# A minibinder against Hexamita inflata frataxin

The target is frataxin from Hexamita inflata.

Target sequence: MNSHVCKCEPFTAIADKCLEEVTKYIDKKLPDAETKESHGVFAFKTDAGEFVLNRQVPEKQMWLSSPVSGPSHFDYVQNRFYEKNKKIGLSELLEKEIDQILKQ

Starting binder: SEEDEEEAETVALWIEAYRRAPRARRAEYGETFQIMLRQIQRMIRANRDDEDLQRRLIFLRGELEEILREIRRLAAAEAARAQ

In silico complex, binder last:
Amino acid sequence: MNSHVCKCEPFTAIADKCLEEVTKYIDKKLPDAETKESHGVFAFKTDAGEFVLNRQVPEKQMWLSSPVSGPSHFDYVQNRFYEKNKKIGLSELLEKEIDQILKQ
Amino acid sequence: SEEDEEEAETVALWIEAYRRAPRARRAEYGETFQIMLRQIQRMIRANRDDEDLQRRLIFLRGELEEILREIRRLAAAEAARAQ
Repeated sequence: MNSHVCKCEPFTAIADKCLEEVTKYIDKKLPDAETKESHGVFAFKTDAGEFVLNRQVPEKQMWLSSPVSGPSHFDYVQNRFYEKNKKIGLSELLEKEIDQILKQ
Repeated sequence: SEEDEEEAETVALWIEAYRRAPRARRAEYGETFQIMLRQIQRMIRANRDDEDLQRRLIFLRGELEEILREIRRLAAAEAARAQ
């Protein structure tokens, strides 16, 4: 294991990995969805409307606009992105809402 | 610069997200950005000794203020049309 495992990664790298993982998840779940990828941003369209996810480096947050739950801001805590006001993680929220959209 | 390009993209991105949001969700954008603005202001006060972080937080505060200003303008225009 190289020395990077023993140190915190820069937030930008963590956030970009998160964006990449969300992109892969959406590509799997919604293979026909119109998507847009730009620096620090991933957006995709669903039957419920458009989701937009972008990193916010100074606050160490991910910001989400969801047509289902509205806007959210997730802090990076305990190796995951968590929205303290809604008491939900980013992955959990997306999985729940995408499953909900797919069942309609 | 890259920071200037990111700023312009963030403001435009979130104004467009507001405009494309379902009407039922649009009021939540102003509320959420106010919460985030208060959080940034607390962080600016709590991190006075970190000049780099201070500069970046002040920059983000400006972005949030501009997003809020434009969202309020759009909401007012929408309300006027609904009469």

All structures and changes in binding described here come from a prediction model, with nothing measured at the bench.

## Helix 1 and the target's strands

The binder variant p.Glu9Val + p.Thr10Ile + p.Glu16Arg is a better predicted binder than the start, and all three mutations are kept. Glu16 had no steady partner, whereas Arg16 forms a salt bridge with target Glu50, despite sitting near target Lys36. Val9 gives up a glancing contact with target His39, and Ile10, like the threonine, only grazes the surface. The charge reversal may explain the gain, but it is not tested alone.

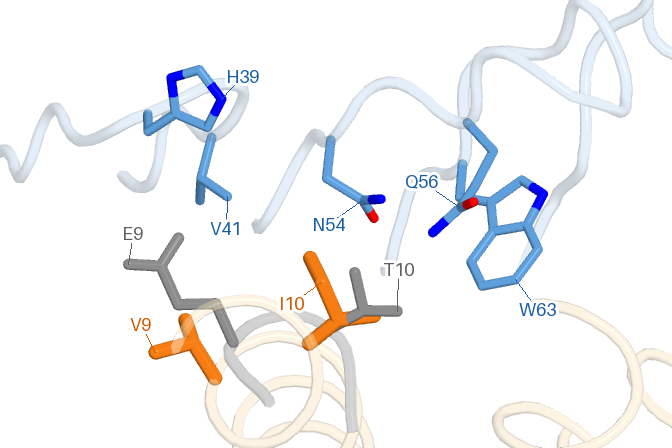
Binder p.Thr10Ile + p.Glu9Val, old side chains gray and new orange, with target His39, Val41, Asn54, Gln56 and Trp63 in blue. In every panel, a dashed line is a polar contact in that particular model; the text counts only contacts that most of the models share.

With p.Ile10Asn, the prediction falls far behind the best design so far. Asn10 still brushes target Asn54 and Gln56 but no longer reaches target Val41. An amide may be costly to shield from water here, though such light contacts hardly explain so large a drop.

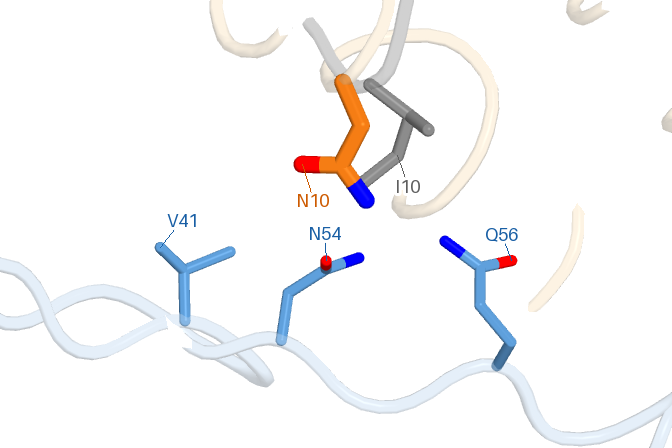
Binder p.Ile10Asn beside target Val41, Asn54 and Gln56.

## Around target Trp63 and Glu59

The combination p.Glu28Gln + p.Tyr29Leu + p.Leu60Tyr is far less likely to bind, by the model, which cannot place it reliably. On helix 2, Glu28 and Tyr29 lay against target Pro71, with Tyr29 hydrogen-bonded to target Ser65; on helix 3, Leu60 covered target Pro58, Glu59 and Trp63. Leucine cannot make that bond and Tyr60 may be too bulky, but their effects cannot be separated.

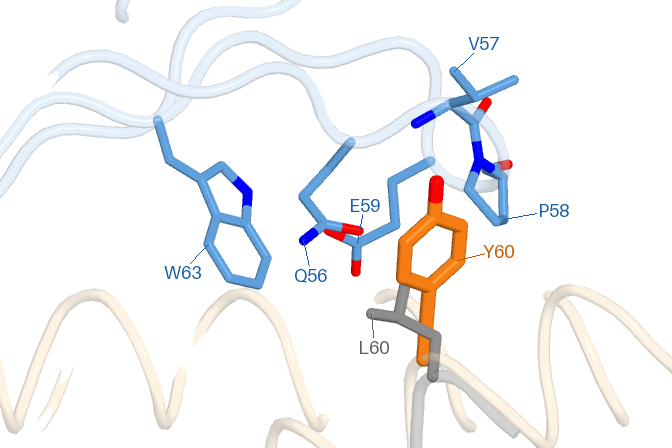
Binder p.Leu60Tyr, laid onto the earlier design's pose, near target Pro58, Glu59 and Trp63.

On helix 2, p.Phe33Met underperforms in silico. Phe33 rested against target Trp63, while methionine finds no lasting contact. A rigid ring probably suits the indole better than a flexible chain does.

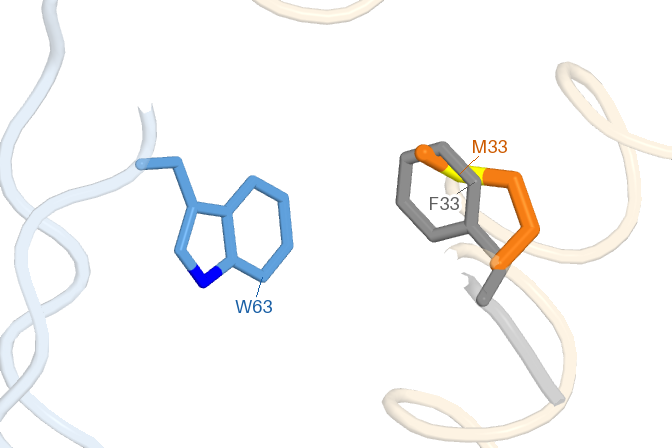
Binder p.Phe33Met with target Trp63.

Two turns along, p.Ile40Val gives a poorer predicted binder. Both side chains lean on target Glu59, so the contacts leave this unexplained; valine's smaller size or lower helix propensity may matter.

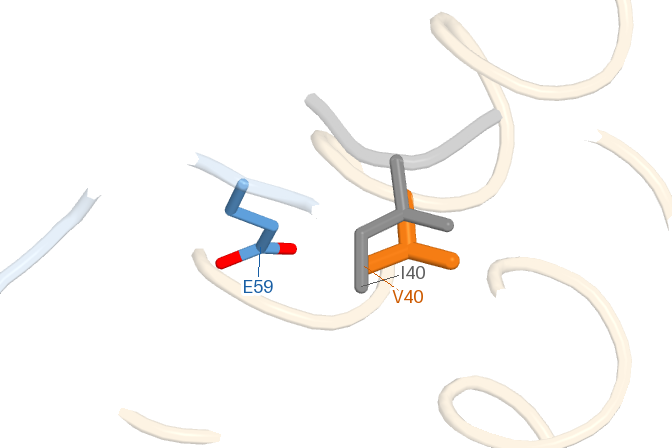
Binder p.Ile40Val with target Glu59.

Back on helix 1, p.Ile10Tyr comes out far behind in the prediction. Isoleucine skimmed target Val41, Asn54 and Gln56, and the variant has no trustworthy pose to compare. Taken with the asparagine result, this suggests a preference for a nonpolar side chain of moderate size.

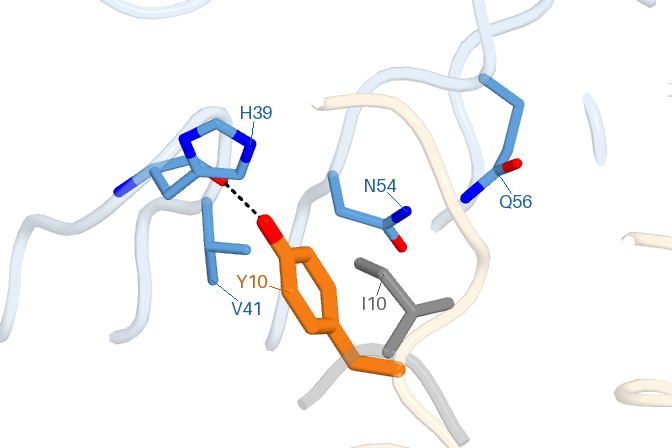
Binder p.Ile10Tyr with target His39, Val41, Asn54 and Gln56.

The variant p.Arg25Lys + p.Phe33Tyr + p.Leu60Arg underperforms in silico. Lys25 stays against target Ser69 but loses arginine's hydrogen bond to the target Val68 backbone, and Tyr33 loses contact with target Trp63. Arg60 gains a salt bridge to target Glu59 and a hydrogen bond to target Gln56. New polar contacts evidently do not guarantee a net gain, though no single mutation can be blamed.

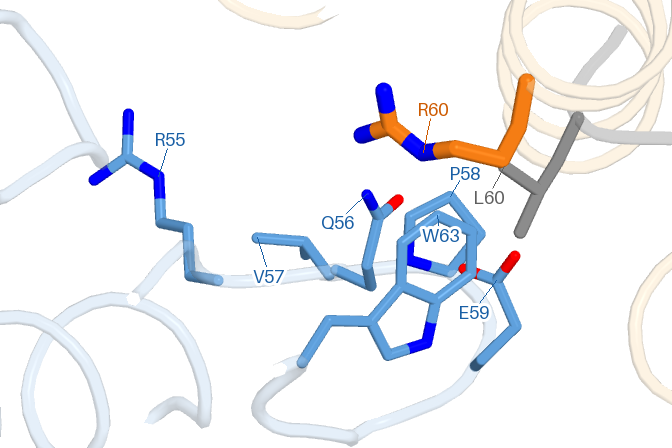
Binder p.Leu60Arg among target Gln56, Pro58, Glu59 and Trp63.

In the middle of helix 2, p.Met36Gln makes a far better predicted binder and becomes the best design so far. Methionine lay across target Trp63 and His73. Glutamine keeps the histidine contact and hydrogen-bonds to target Glu59 and Gln61, so it plausibly offers a similar reach while satisfying polar groups that methionine could not.

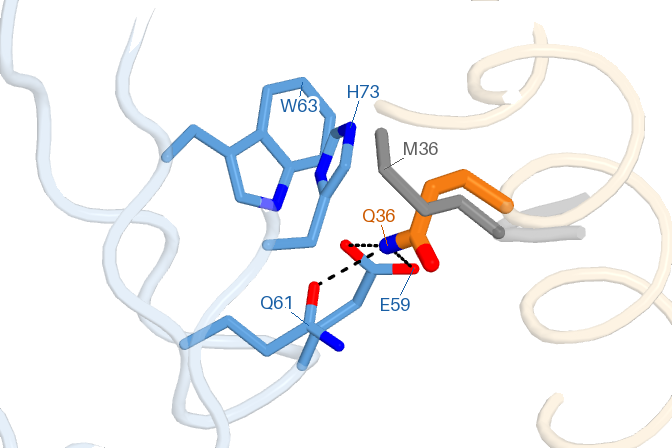
Binder p.Met36Gln with target Glu59, Gln61, Trp63 and His73.

Built on that design, p.Glu6His + p.Phe33Ser + p.Gln36Tyr is less likely to bind, by the model. His6 meets target His39 as glutamate did, but Ser33 loses the ring's contacts with target Trp63 and His73. Tyr36 trades glutamine's hydrogen bonds for ones to target Asn54 and Gln56, the binder shifts, and its Trp14 loses a bond to that same asparagine. Either the lost packing or the shift could contribute.

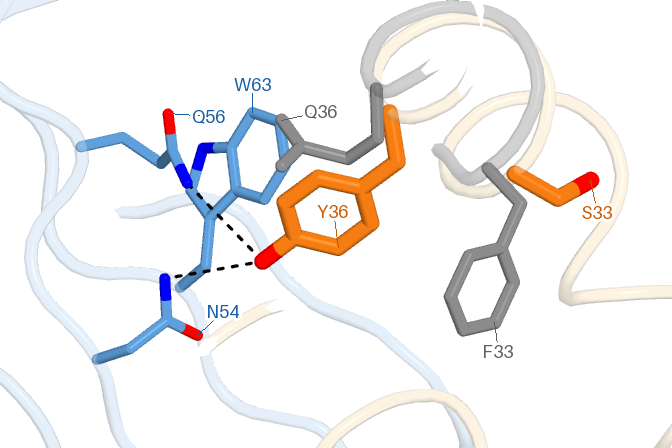
Binder p.Gln36Tyr + p.Phe33Ser with target Asn54, Gln56 and Trp63, the old binder laid onto the new pose.

## Polar contacts across the three helices

On helix 3, p.Arg56Tyr is a far poorer predicted binder. Tyrosine still rests on target Pro58 but cannot replace arginine's salt bridge to target Glu9, and binder Gln36 switches a hydrogen bond from target Glu59 to His73. Losing a positive charge near acidic residues is a likely cost.

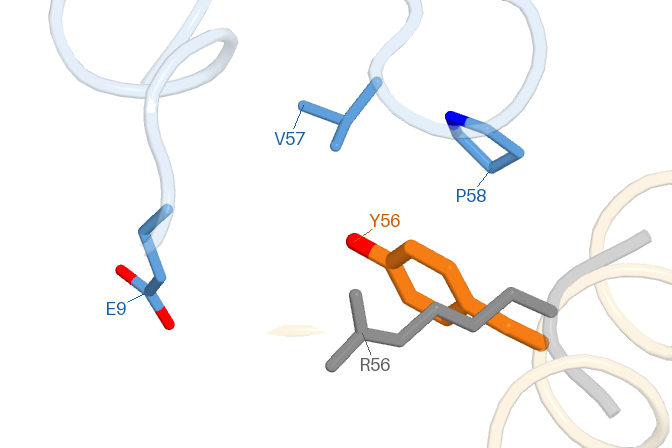
Binder p.Arg56Tyr with target Glu9, Val57 and Pro58.

Removing a hydroxyl with p.Tyr29Phe leaves the variant behind in the prediction. The ring remains on target Pro71, but the hydrogen bond to target Ser65 goes, as does the one from binder Arg25 to target Val68. The hydroxyl seems to help position this end of helix 2.

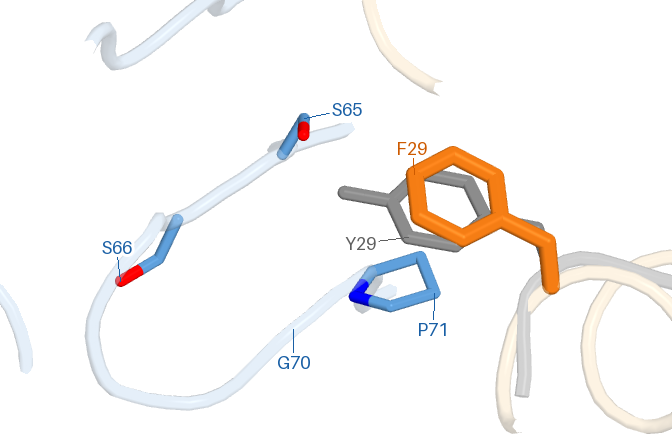
Binder p.Tyr29Phe with target Ser65, Ser66, Gly70 and Pro71.

The helix 1 mutation p.Arg16His comes out about level in the prediction and is not kept. A hydrogen bond to target Glu50 replaces the salt bridge, and the like-charge pairing with target Lys36 disappears. These effects may roughly cancel.

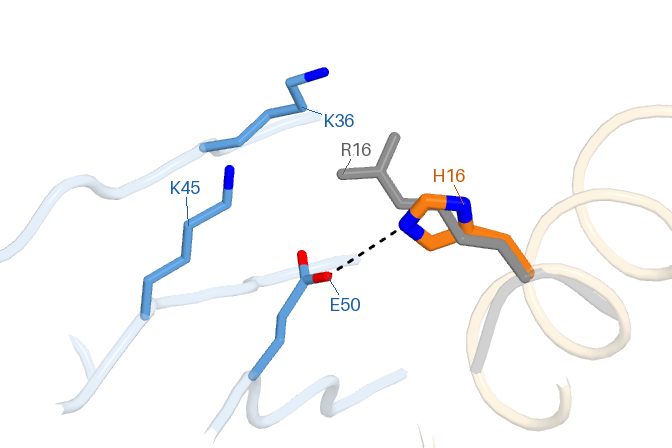
Binder p.Arg16His with target Lys36, Lys45 and Glu50.

## Helices 1 and 2 over the sheet

The variant p.Thr32Ile underperforms in silico. Isoleucine keeps threonine's contacts with target Pro71 and His73 and adds target Ser72, while binder Gln36 again swaps its bond from target Glu59 to His73. The extra bulk may disturb the neighbouring polar contacts.

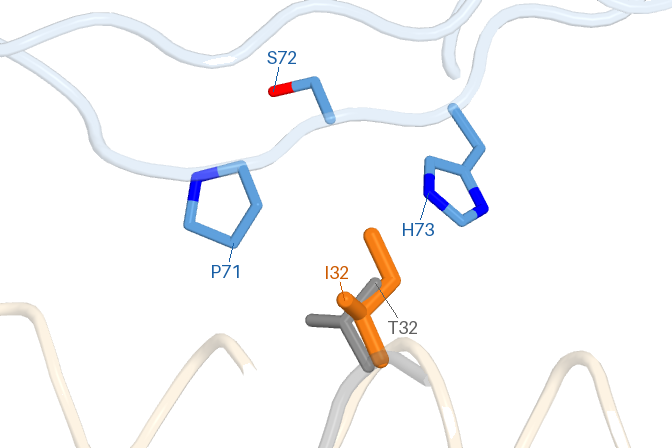
Binder p.Thr32Ile with target Pro71, Ser72 and His73.

With p.Gln39Lys, the design is more likely to bind, by the model, and the mutation is carried forward. Glutamine only grazed target Glu59 and Gln61; lysine forms a salt bridge with the former and a hydrogen bond to target Gln56. The binder also resettles, its Glu7 bonding to target Gln56 and its Ile10 pressing on target Val41 and Asn54. Matching the target's negative charge probably drives the gain.

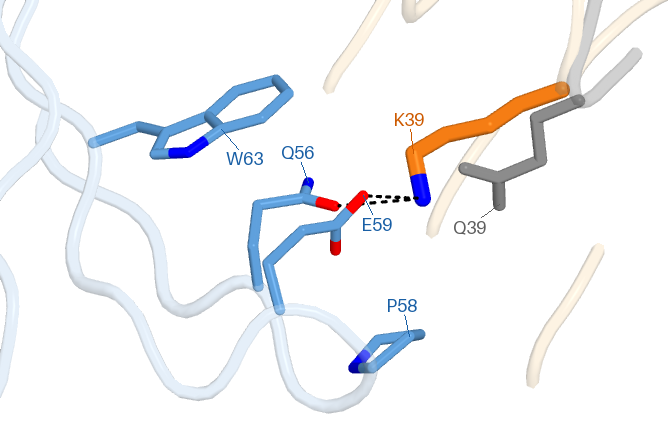
Binder p.Gln39Lys with target Gln56, Pro58, Glu59 and Trp63, the old binder laid onto the new pose.

On helix 1, p.Ala17Phe is a far poorer predicted binder than the best design so far. Alanine scarcely reached target Glu50, Val52 and Ser65, whereas phenylalanine presses on all three. Binder Glu7 loses its bond to target Gln56, and binder Leu13 leaves target Lys36, suggesting that the ring wedges the helix out of place.

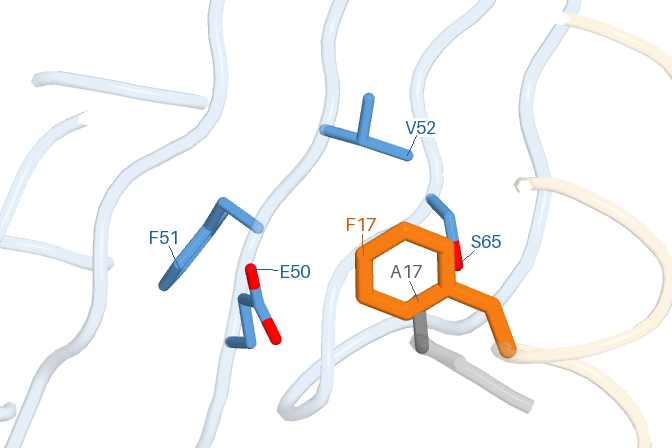
Binder p.Ala17Phe with target Glu50, Phe51, Val52 and Ser65.

On helix 2, p.Thr32His comes out behind in the prediction. Threonine now touches target Trp63 and hydrogen-bonds to target His73; histidine keeps the bond but leaves the tryptophan for target Pro71. The pose moves, undoing the contacts that binder Glu7 and Ile10 had gained. As with isoleucine, a larger residue seems to fit less well.

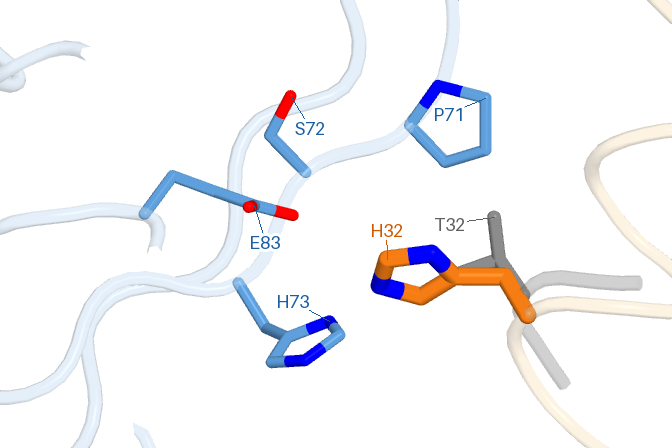
Binder p.Thr32His with target Pro71, Ser72, His73 and Glu83, the old binder laid onto the new pose.

## The whole interface

The best design overall carries p.Glu9Val + p.Thr10Ile + p.Glu16Arg + p.Met36Gln + p.Gln39Lys. It is a far better predicted binder than the start, with a confidently modelled interface.

Final binder: SEEDEEEAVIVALWIRAYRRAPRARRAEYGETFQIQLRKIQRMIRANRDDEDLQRRLIFLRGELEEILREIRRLAAAEAARAQ

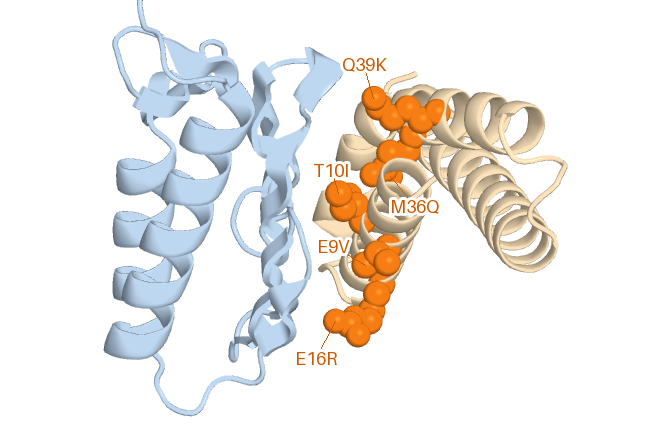
The final complex, target pale blue and binder pale orange, with side chains that differ from the start as orange spheres.

The predictions favor a binder that lays helices 1 and 2 across the target's strands. Binder Ile10 and Leu13 supply medium-sized nonpolar side chains around target Val41, while binder Trp14, never varied, covers target Trp63 and bonds to target Asn54.

Around this core, the model prefers polar partners: binder Tyr29 with its hydroxyl on target Ser65, glutamine at 36 (which ends up against target Trp63), lysine at 39 for target Glu59, and arginine or histidine at 16 for target Glu50. Binder Phe33, Ile40 and Arg56 each beat their replacements, although none keeps a steady contact in the final pose.

The predictions argue against bulk at binder positions 17 and 32, asparagine or tyrosine at 10, and counting any added contact as a gain without checking what it displaces.